The starting design is a nanobody (VHH) of 126 residues, posed against the terminase small subunit of a Smoothievirus, a protein family that helps phages recognize their DNA for packaging. Structures and outcomes here all come from computation, with predicted interface quality standing in for affinity that nobody has measured. Both chains are numbered sequentially from their first residue shown.

Target sequence: MTPAEHYRAAVDLARESDQLARAILNQRSSVDPLNPVSMARLNGSISRVEQLQMRAQTQALLSIAAANLPLTALIGADADPED

Starting design: EVQLVESGGGLVQPGGSLRLSCAASGRTSIIGTMAWFRQAPGQEREFVAGIYTFTDETLYADSVRGRFTNSRDNSKNTLYLQMNSLRAEDTAVYYCAADTNLLSDASTDPNSYDYWGQGTLVTVSS

Folding the sequences together gives this model.
């Protein structure tokens, strides 16, 4: 993947995480804190938000790492001049 | 928005097996329950199986319990229905459905589902 592709993936994952977090907040009146099943579903949905956020961070870091690839390629390319 | 596309329907003999797929696309992170419904000619849509997408809890109609298995492919946003020991009464159009009720129990009422696929025909005949 190119740096731009990693960056776009990170942005898309962050948008999904924010949309899900807003949906959870909009439905918070459905939570029954005295019902363990209701709390498990809340915790599961929050965990999905967190997983999306971690994936977005990973893609952002890969965007940075992939941007450093040209320096490595230039070092290797100097070892094999055509003329 | 969420789009659902079913596939895998066809003609199969009694006692045979078939696997249906439902591919979800769009803003799928907000899906709470994915479910299969079926509709035979002249009948109302009948709940078949459901799965709660962030806990993988499953619910089956009594008529299919032990014969059908609901599962998901986490990497592809795809819901599967494995149908074994098929009978003539399983003949129907099978629909994939999804709701956005993240914090409520899965519903067997088709009116609770916000998104529907086009359906895939399953025919069980000798």
């Amino acid at each position: 993947m190119t740096p731009a592709e990693h960056y776009r993936a990170a942005v898309d994952l962050a948008r999904e995480s924010d949309q899900l977090a807003r949906a959870i907040l909009n439905q918070r009146s459905s939570v029954d804190p005295l019902n363990p099943v209701s709390m498990a579903r809340l915790n599961g949905s929050i965990s999905r938000v967190e997983q999306l956020q971690m994936r977005a961070q990973t893609q952002a870091l890969l965007s940075i790492a992939a941007a450093n690839l040209p320096l490595t390629a230039l070092i290797g390319a100097d070892a094999d001049p055509e003329d | 928005e969420v789009q659902l596309v079913e596939s895998g329907g066809g003609l199969v003999q009694p006692g045979g097996s078939l696997r249906l797929s439902c591919a979800a696309s769009g803003r799928t992170s907000i899906i709470g329950t994915m479910a299969w419904f079926r509709q035979a000619p002249g009948q109302e849509r009948e709940f078949v199986a459901g799965i709660y997408t962030f806990t993988d809890e499953t619910l089956y109609a009594d008529s299919v319990r032990g014969r059908f298995t609901n599962s998901r492919d986490n990497s592809k946003n795809t819901l599967y229905l494995q149908m074994n020991s098929l009978r003539a009464e399983d003949t129907a159009v099978y629909y994939c459905a999804a709701d956005t009720n993240l914090l409520s129990d899965a519903s067997t009422d088709p009116n609770s589902y916000d998104y529907w696929g086009q359906g895939t025909l399953v025919t069980v005949s000798s």

In the modelled complex, the binder's three CDR loops sit on a largely helical face of the target. In CDR3, L102 packs on the target's L20, A23, I24 and Q27, and L103 on its Q27 and L42. In CDR2, Y52 packs on the target's R41, E57 forms a salt bridge with that same arginine, and F54 lies against G44, S45 and R48. CDR1 adds hydrogen bonds from R27 to the target's Q19 and from the backbone of S29 and I31 to its R48. This design is the first baseline; a mutant replaces it only if it is predicted to bind better.

**Mutant 1: F54A**

Introducing F54A into the binder is predicted to increase its affinity for the target by a large margin, and the mutant becomes the baseline. F54, in CDR2, packs on the target's G44, S45 and R48; A54 touches R41 and G44 instead. Elsewhere, the backbone of L103 gains a hydrogen bond to the target's Q27. A likely reason is size: a small side chain may let CDR2 settle more easily than a bulky ring.

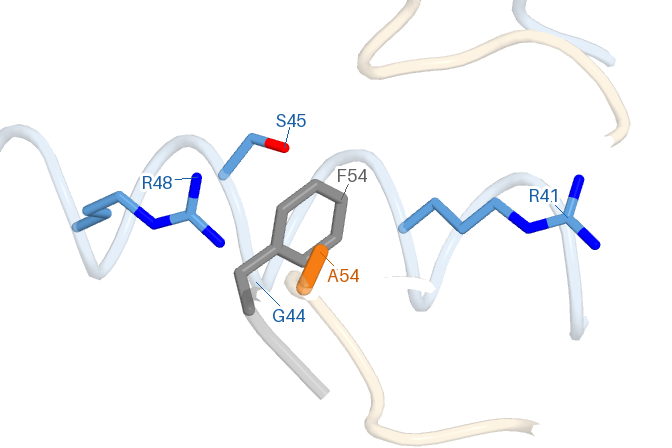
F54A in CDR2, with the old side chain gray, the new one orange and the target's R41, G44, S45 and R48 blue. Here and below, any dashes link polar atoms that lie close in one sampled model; the text goes by what most predictions agree on, which may be fewer bonds.

**Mutant 2: L102A**

L102A is predicted to render the binder far less potent at binding the target, so the baseline stands. In CDR3, L102 packs on the target's L20, A23 and Q27, while its backbone hydrogen-bonds to Q27. With A102 the model finds no reliable placement. Alanine offers much less greasy surface, which probably costs the loop its hold on the helices.

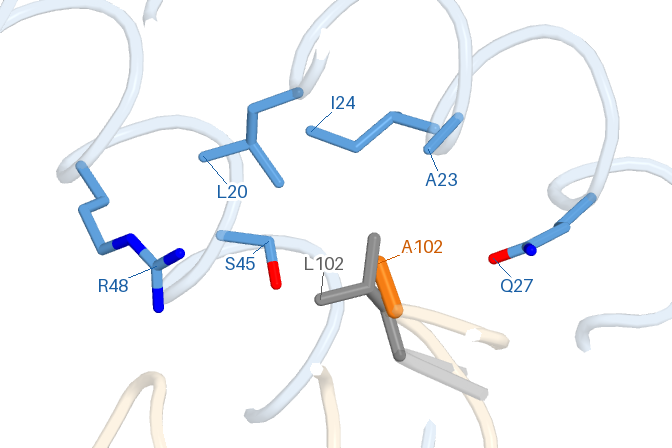
L102A in CDR3, beside the target's L20, A23, I24 and Q27.

**Mutant 3: R27G + S29P + L102P + L103I**

Basically, R27G + S29P + L102P + L103I pushes predicted binding sharply downward, and the baseline is kept. Before the edits, R27 hydrogen-bonds to the target's Q19, S29 contacts E16 and R48, and L102 and L103 pack around Q27. Afterwards none of these contacts is modelled with confidence. Proline restricts the backbone, and two prolines land where the backbone itself bonds to the target, a plausible cause; the four edits cannot be separated.

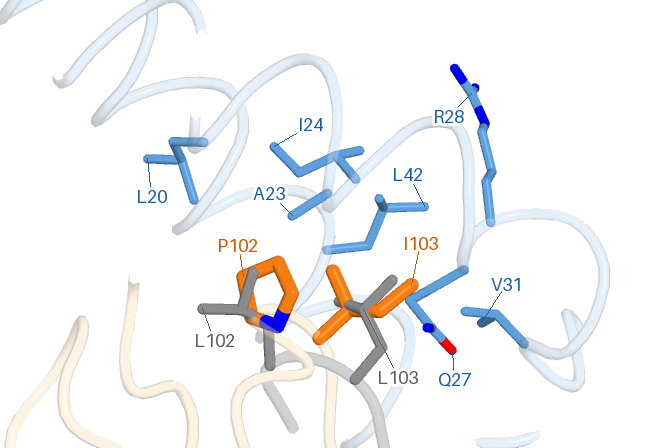
L102P and L103I in CDR3, near the target's L20, A23, I24, Q27 and L42.

**Mutant 4: T55R**

Introducing T55R into the binder is predicted to decrease its affinity for the target greatly; the baseline does not change. T55, in CDR2, packs on the target's A40 and R41. The arginine mutant has no dependable pose. Placing a long, positively charged side chain beside the target's own R41 probably brings repulsion as well as crowding.

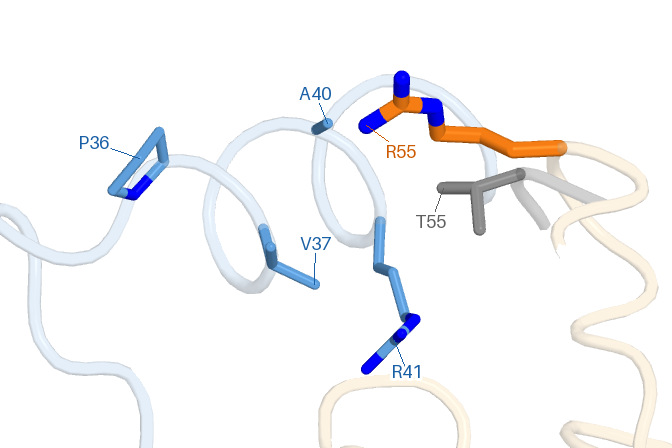
T55R in CDR2, facing the target's P36, V37, A40 and R41.

**Mutant 5: S29V + T53N + A54L + L103S**

S29V + T53N + A54L + L103S is predicted to render the binder far less potent at binding the target, and the baseline remains. S29 hydrogen-bonds to the target's E16, T53 to its R48, A54 packs on R41 and G44, and L103 packs on I24, Q27 and L42. The model no longer places these residues with confidence. Serine at 103 gives up greasy surface and valine at 29 gives up a hydroxyl, so either may contribute, but the bundle does not show which edit matters.

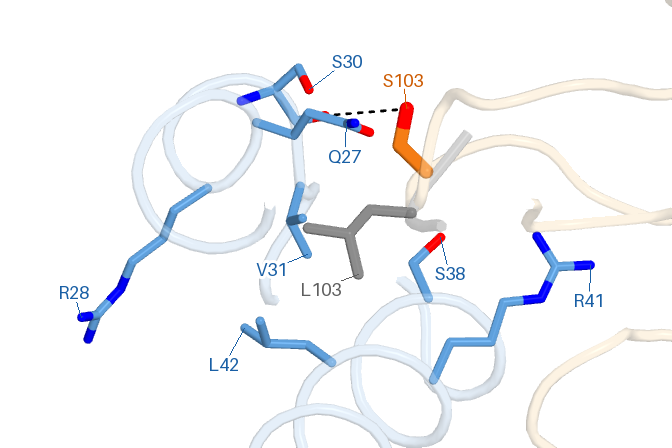
L103S in CDR3, among the target's Q27, V31, S38, R41 and L42.

**Mutant 6: A54V**

Basically, A54V pushes predicted binding upward, by a clear step, and this mutant is the new baseline. V54 packs on the same target residues as A54 did, R41 and G44. L103 also comes to pack on the target's R41, while L102 loses its packing on A23 and Q27. With gains and losses mixed, the contacts do not fully explain the result; valine's modest extra greasy surface may help.

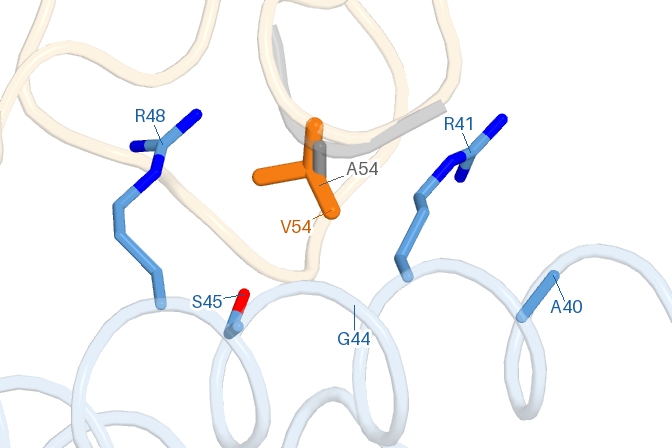
A54V in CDR2, close to the target's A40, R41, G44, S45 and R48.

**Mutant 7: N101G**

Introducing N101G into the binder is predicted to decrease its affinity for the target strongly, leaving the baseline in place. N101, in CDR3, only grazes the target's Q27, and so does G101. The contacts therefore do not account for the drop. Glycine is more flexible than asparagine, so a less orderly loop is one possibility.

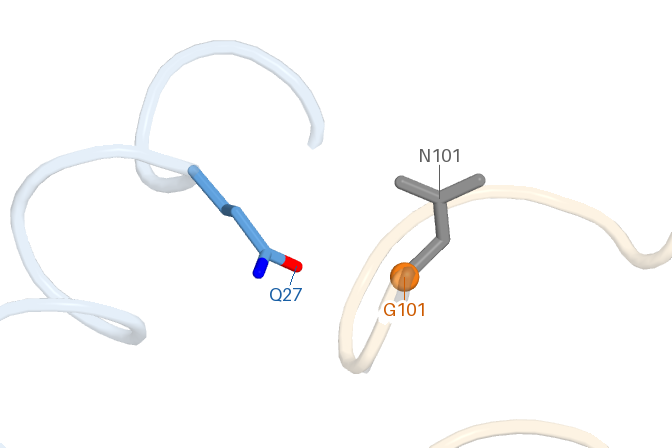
N101G in CDR3, next to the target's Q27.

**Mutant 8: Y52F + V54A + T100L + L103F**

Y52F + V54A + T100L + L103F is predicted to render the binder less potent at binding the target, a plain loss rather than a collapse, and the baseline holds. F52 still packs on the target's R41 but lacks the hydrogen bond Y52 made to it. A54 keeps V54's contacts, and the backbone of residue 100 stays bonded to Q27. F103 reaches more of the target, adding I24 and V31, yet its backbone bond to Q27 is gone. Hydrogen bonds to E16 and R48 from CDR1 and CDR2 disappear too. More greasy contact does not guarantee a better prediction, and no single edit can be blamed.

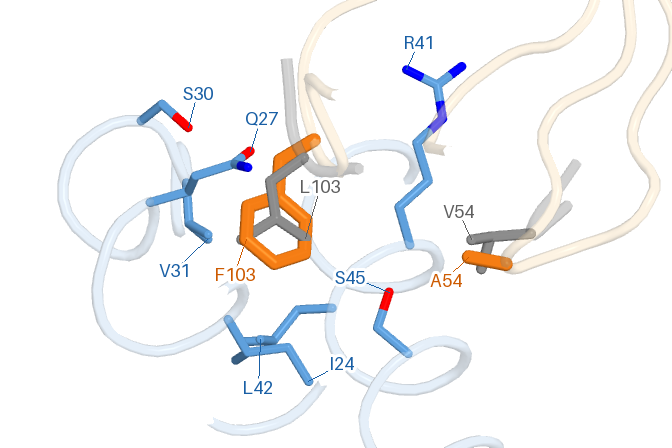
V54A in CDR2 and L103F in CDR3, with the target's I24, Q27, V31, R41 and L42 among the residues drawn.

**Mutant 9: S104T**

Basically, S104T pushes predicted binding steeply downward, so the baseline is retained. S104, in CDR3, lightly brushes the target's S30 and R41. T104 gains a backbone hydrogen bond to R41, which would seem favorable. The contacts do not explain this result.

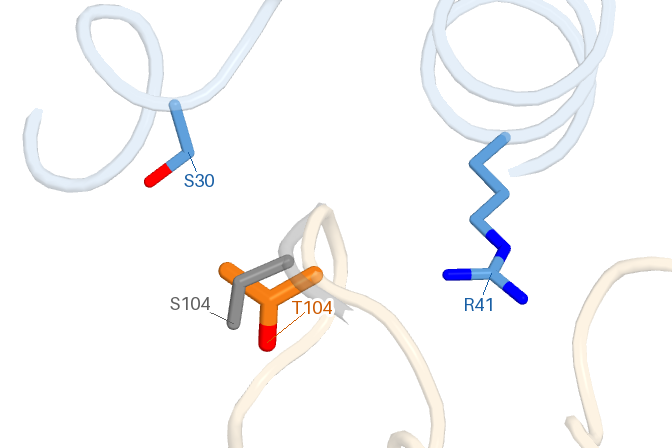
S104T in CDR3, beside the target's S30 and R41.

**Mutant 10: R27L + S29V + Y52S + T53S**

Introducing R27L + S29V + Y52S + T53S into the binder is predicted to decrease its affinity for the target severely; the baseline carries on. R27 hydrogen-bonds to the target's Q19, S29 to E16, Y52 to R41 and T53 to R48, and Y52 also packs on R41. The mutant has no trustworthy pose. Leucine and valine cannot replace side-chain hydrogen bonds, and serine lacks tyrosine's ring, so several losses may add up.

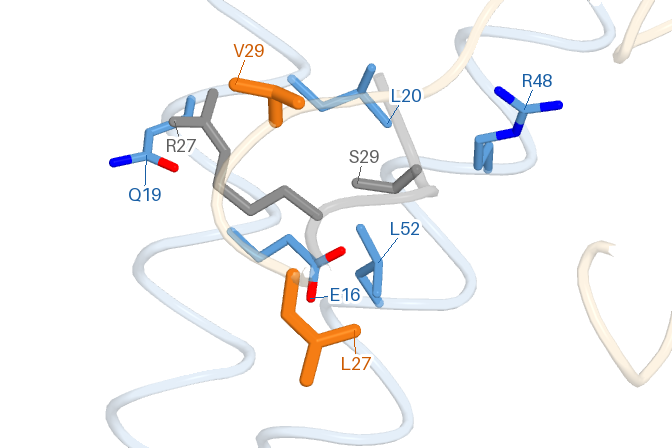
R27L and S29V in CDR1, laid onto the earlier design's pose, near the target's E16, Q19, L20 and R48.

**Mutant 11: I31F**

I31F is predicted to render the binder far less potent at binding the target, and the baseline is unchanged. I31, in CDR1, makes one listed contact, a backbone hydrogen bond to the target's R48. F31 gives no confident arrangement. Since the isoleucine side chain itself has no listed contact, the cause is unclear; the larger ring may disturb the loop.

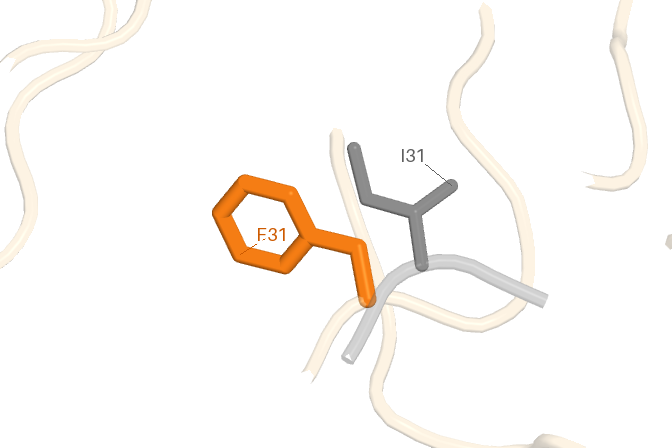
I31F in CDR1, where no target residue is close enough to be drawn.

**Mutant 12: L103P**

Basically, L103P pushes predicted binding far downward, and the baseline persists. In CDR3, L103 packs on the target's Q27, R41 and L42, and its backbone hydrogen-bonds to Q27. None of this is reliably modelled for P103. Proline is both more rigid and less extended than leucine, a likely handicap here.

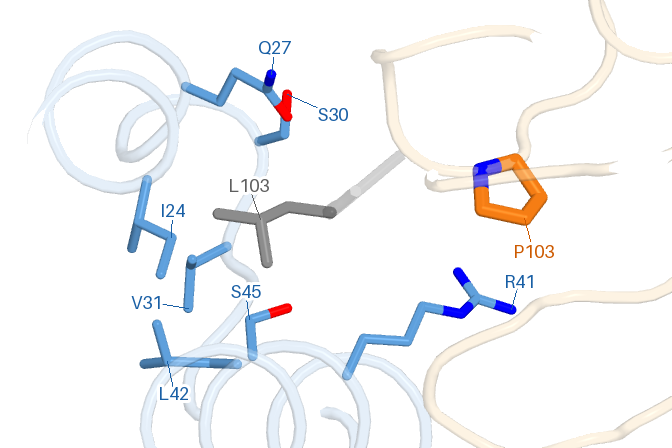
L103P in CDR3, laid onto the earlier design's pose, around the target's I24, Q27, V31, R41 and L42.

**Mutant 13: I31T + Y52F + V54F + T100L**

Introducing I31T + Y52F + V54F + T100L into the binder is predicted to decrease its affinity for the target heavily, so the baseline stays put. Beforehand, the backbones of I31 and T100 bond to the target's R48 and Q27, Y52 bonds to and packs on R41, and V54 packs on R41 and G44. No firm pose survives. F54 restores the bulky ring of the starting design, a possible contributor, though the edits are not isolated.

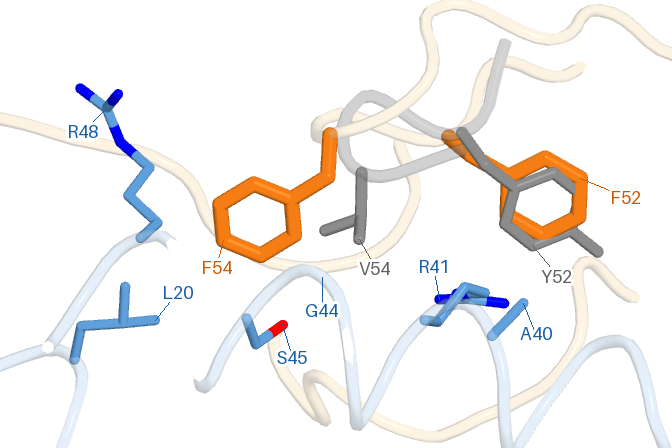
Y52F and V54F in CDR2, near the target's R41, G44, S45 and R48.

**Mutant 14: Y52F + V54A + S104T + A106W**

Y52F + V54A + S104T + A106W is predicted to render the binder more potent at binding the target, a clear gain, and it becomes the baseline. F52 loses a hydrogen bond to the target's R41 but packs on V37 as well as R41. A54 rests on G44 and S45, and the backbone of T104 bonds to R41. W106, like A106, has no steady contact. In CDR1, G32 and T33 gain hydrogen bonds to R41, and S29 trades E16 for Q19, while backbone bonds from I31 and T53 to R48 are lost. Greasy contact between F52 and V37 may help, but the credit belongs to the set: S104T alone is predicted to do harm.

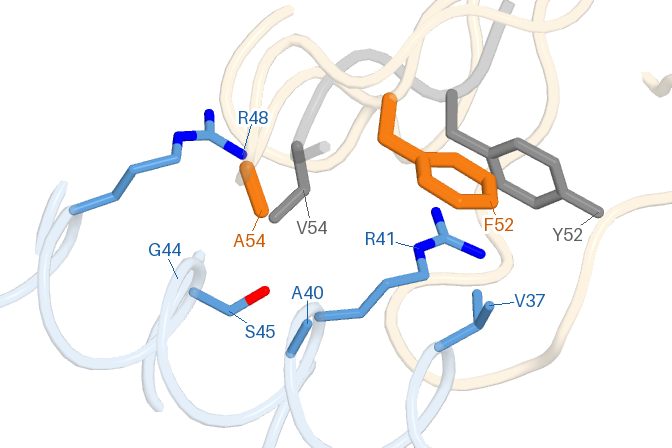
Y52F and V54A in CDR2, facing the target's V37, R41, G44 and S45.

**Mutant 15: F52Y + A54F + T100L + T108V**

Basically, F52Y + A54F + T100L + T108V pushes predicted binding far downward, and the baseline is preserved. F52 packs on the target's V37 and R41, A54 on G44 and S45, and the backbone of T100 bonds to Q27; T108 has no steady contact. The mutant's placement is uncertain throughout. A large ring beside the target's G44 and S45 may crowd CDR2, but the bundle leaves this unproven.

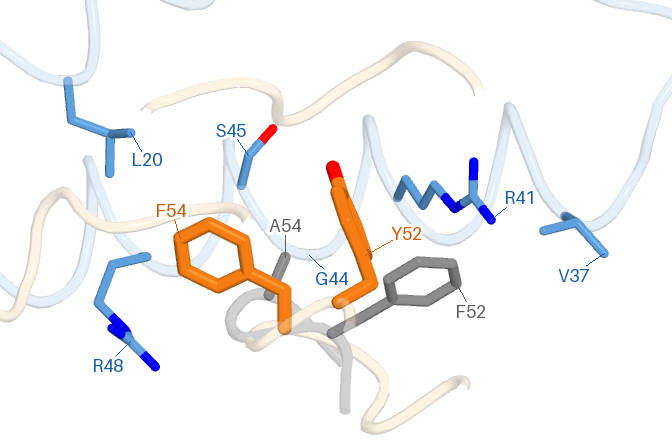
F52Y and A54F in CDR2, by the target's V37, R41, G44, S45 and R48.

**Mutant 16: L102Y**

Introducing L102Y into the binder is predicted to decrease its affinity for the target drastically; the baseline is not replaced. L102 packs on the target's L20, A23, I24 and Q27, and its backbone bonds to Q27 and R41. Y102 has no well-defined pose. Tyrosine is larger and carries a polar hydroxyl, probably a poor match for this mostly greasy site.

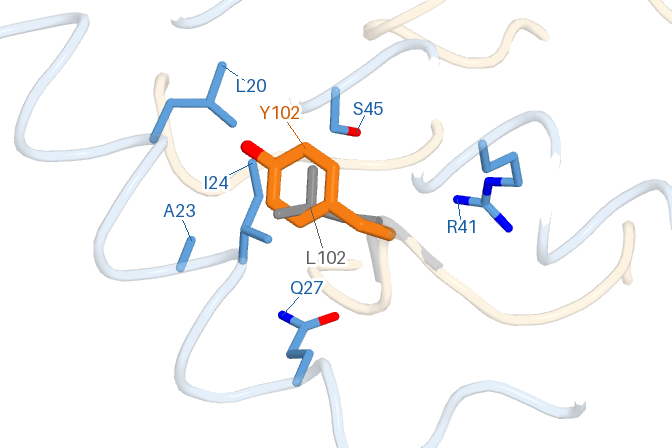
L102Y in CDR3, against the target's L20, A23, I24 and Q27.

**Mutant 17: S29D + F52L + A54D + L103V**

S29D + F52L + A54D + L103V is predicted to render the binder far less potent at binding the target, and the baseline is kept. S29 packs on the target's E16 and bonds to Q19 and R48, F52 packs on V37 and R41, A54 on G44 and S45, and L103 on Q27, V31 and L42. These contacts are no longer confidently modelled. Aspartate at 29 would put a negative charge near E16, a plausible penalty, though the four edits share the outcome.

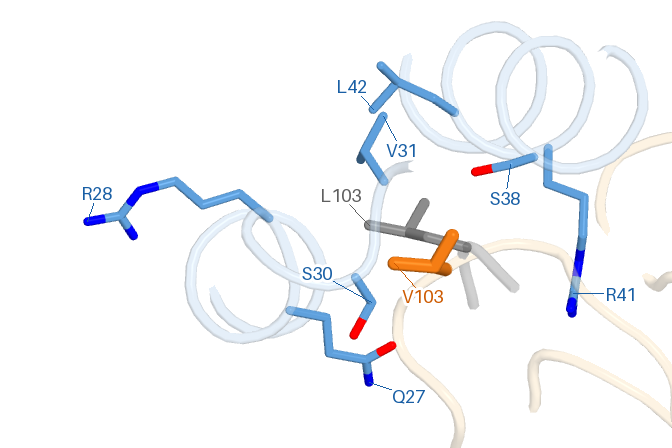
L103V in CDR3, laid onto the earlier design's pose, among the target's Q27, V31, S38 and L42.

**The best design and what the target wants**

The best design is mutant 14, which differs from the start by Y52F, F54A, S104T and A106W and is predicted to bind far better than it.

Final design: EVQLVESGGGLVQPGGSLRLSCAASGRTSIIGTMAWFRQAPGQEREFVAGIFTATDETLYADSVRGRFTNSRDNSKNTLYLQMNSLRAEDTAVYYCAADTNLLTDWSTDPNSYDYWGQGTLVTVSS

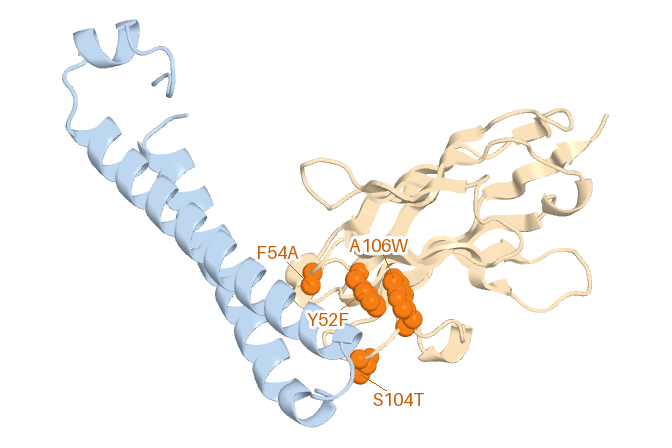
The whole final complex, with the target pale blue, the binder pale orange and the side chains that differ from the start shown as orange spheres.

The predictions favor a greasy CDR3 tip. Leucine at 102 meets the target's L20, A23, I24 and Q27, and both alanine and tyrosine fail there as single edits. Leucine at 103 serves the patch around Q27, V31 and L42; proline fails alone, and isoleucine, serine, valine and phenylalanine appear only in losing bundles.

CDR2 seems to want an aromatic residue at 52, beside the target's R41 and V37, and a small one at 54, near G44 and S45. Alanine and valine both do well at 54, whereas phenylalanine is worse than alanine in the starting design. Leucine and aspartate there occur only in failed bundles. At 55, arginine beside the target's R41 is best avoided.

In CDR1, the predictions favor keeping S29, whose polar contacts reach the target's E16, Q19 and R48, though its replacements were never tested alone. I31 and N101 are also worth keeping, since I31F and N101G each fail alone for reasons the contacts do not show. Position 104 depends on its surroundings: threonine hurts alone yet belongs to the best design, so it is safest judged together with its companion edits.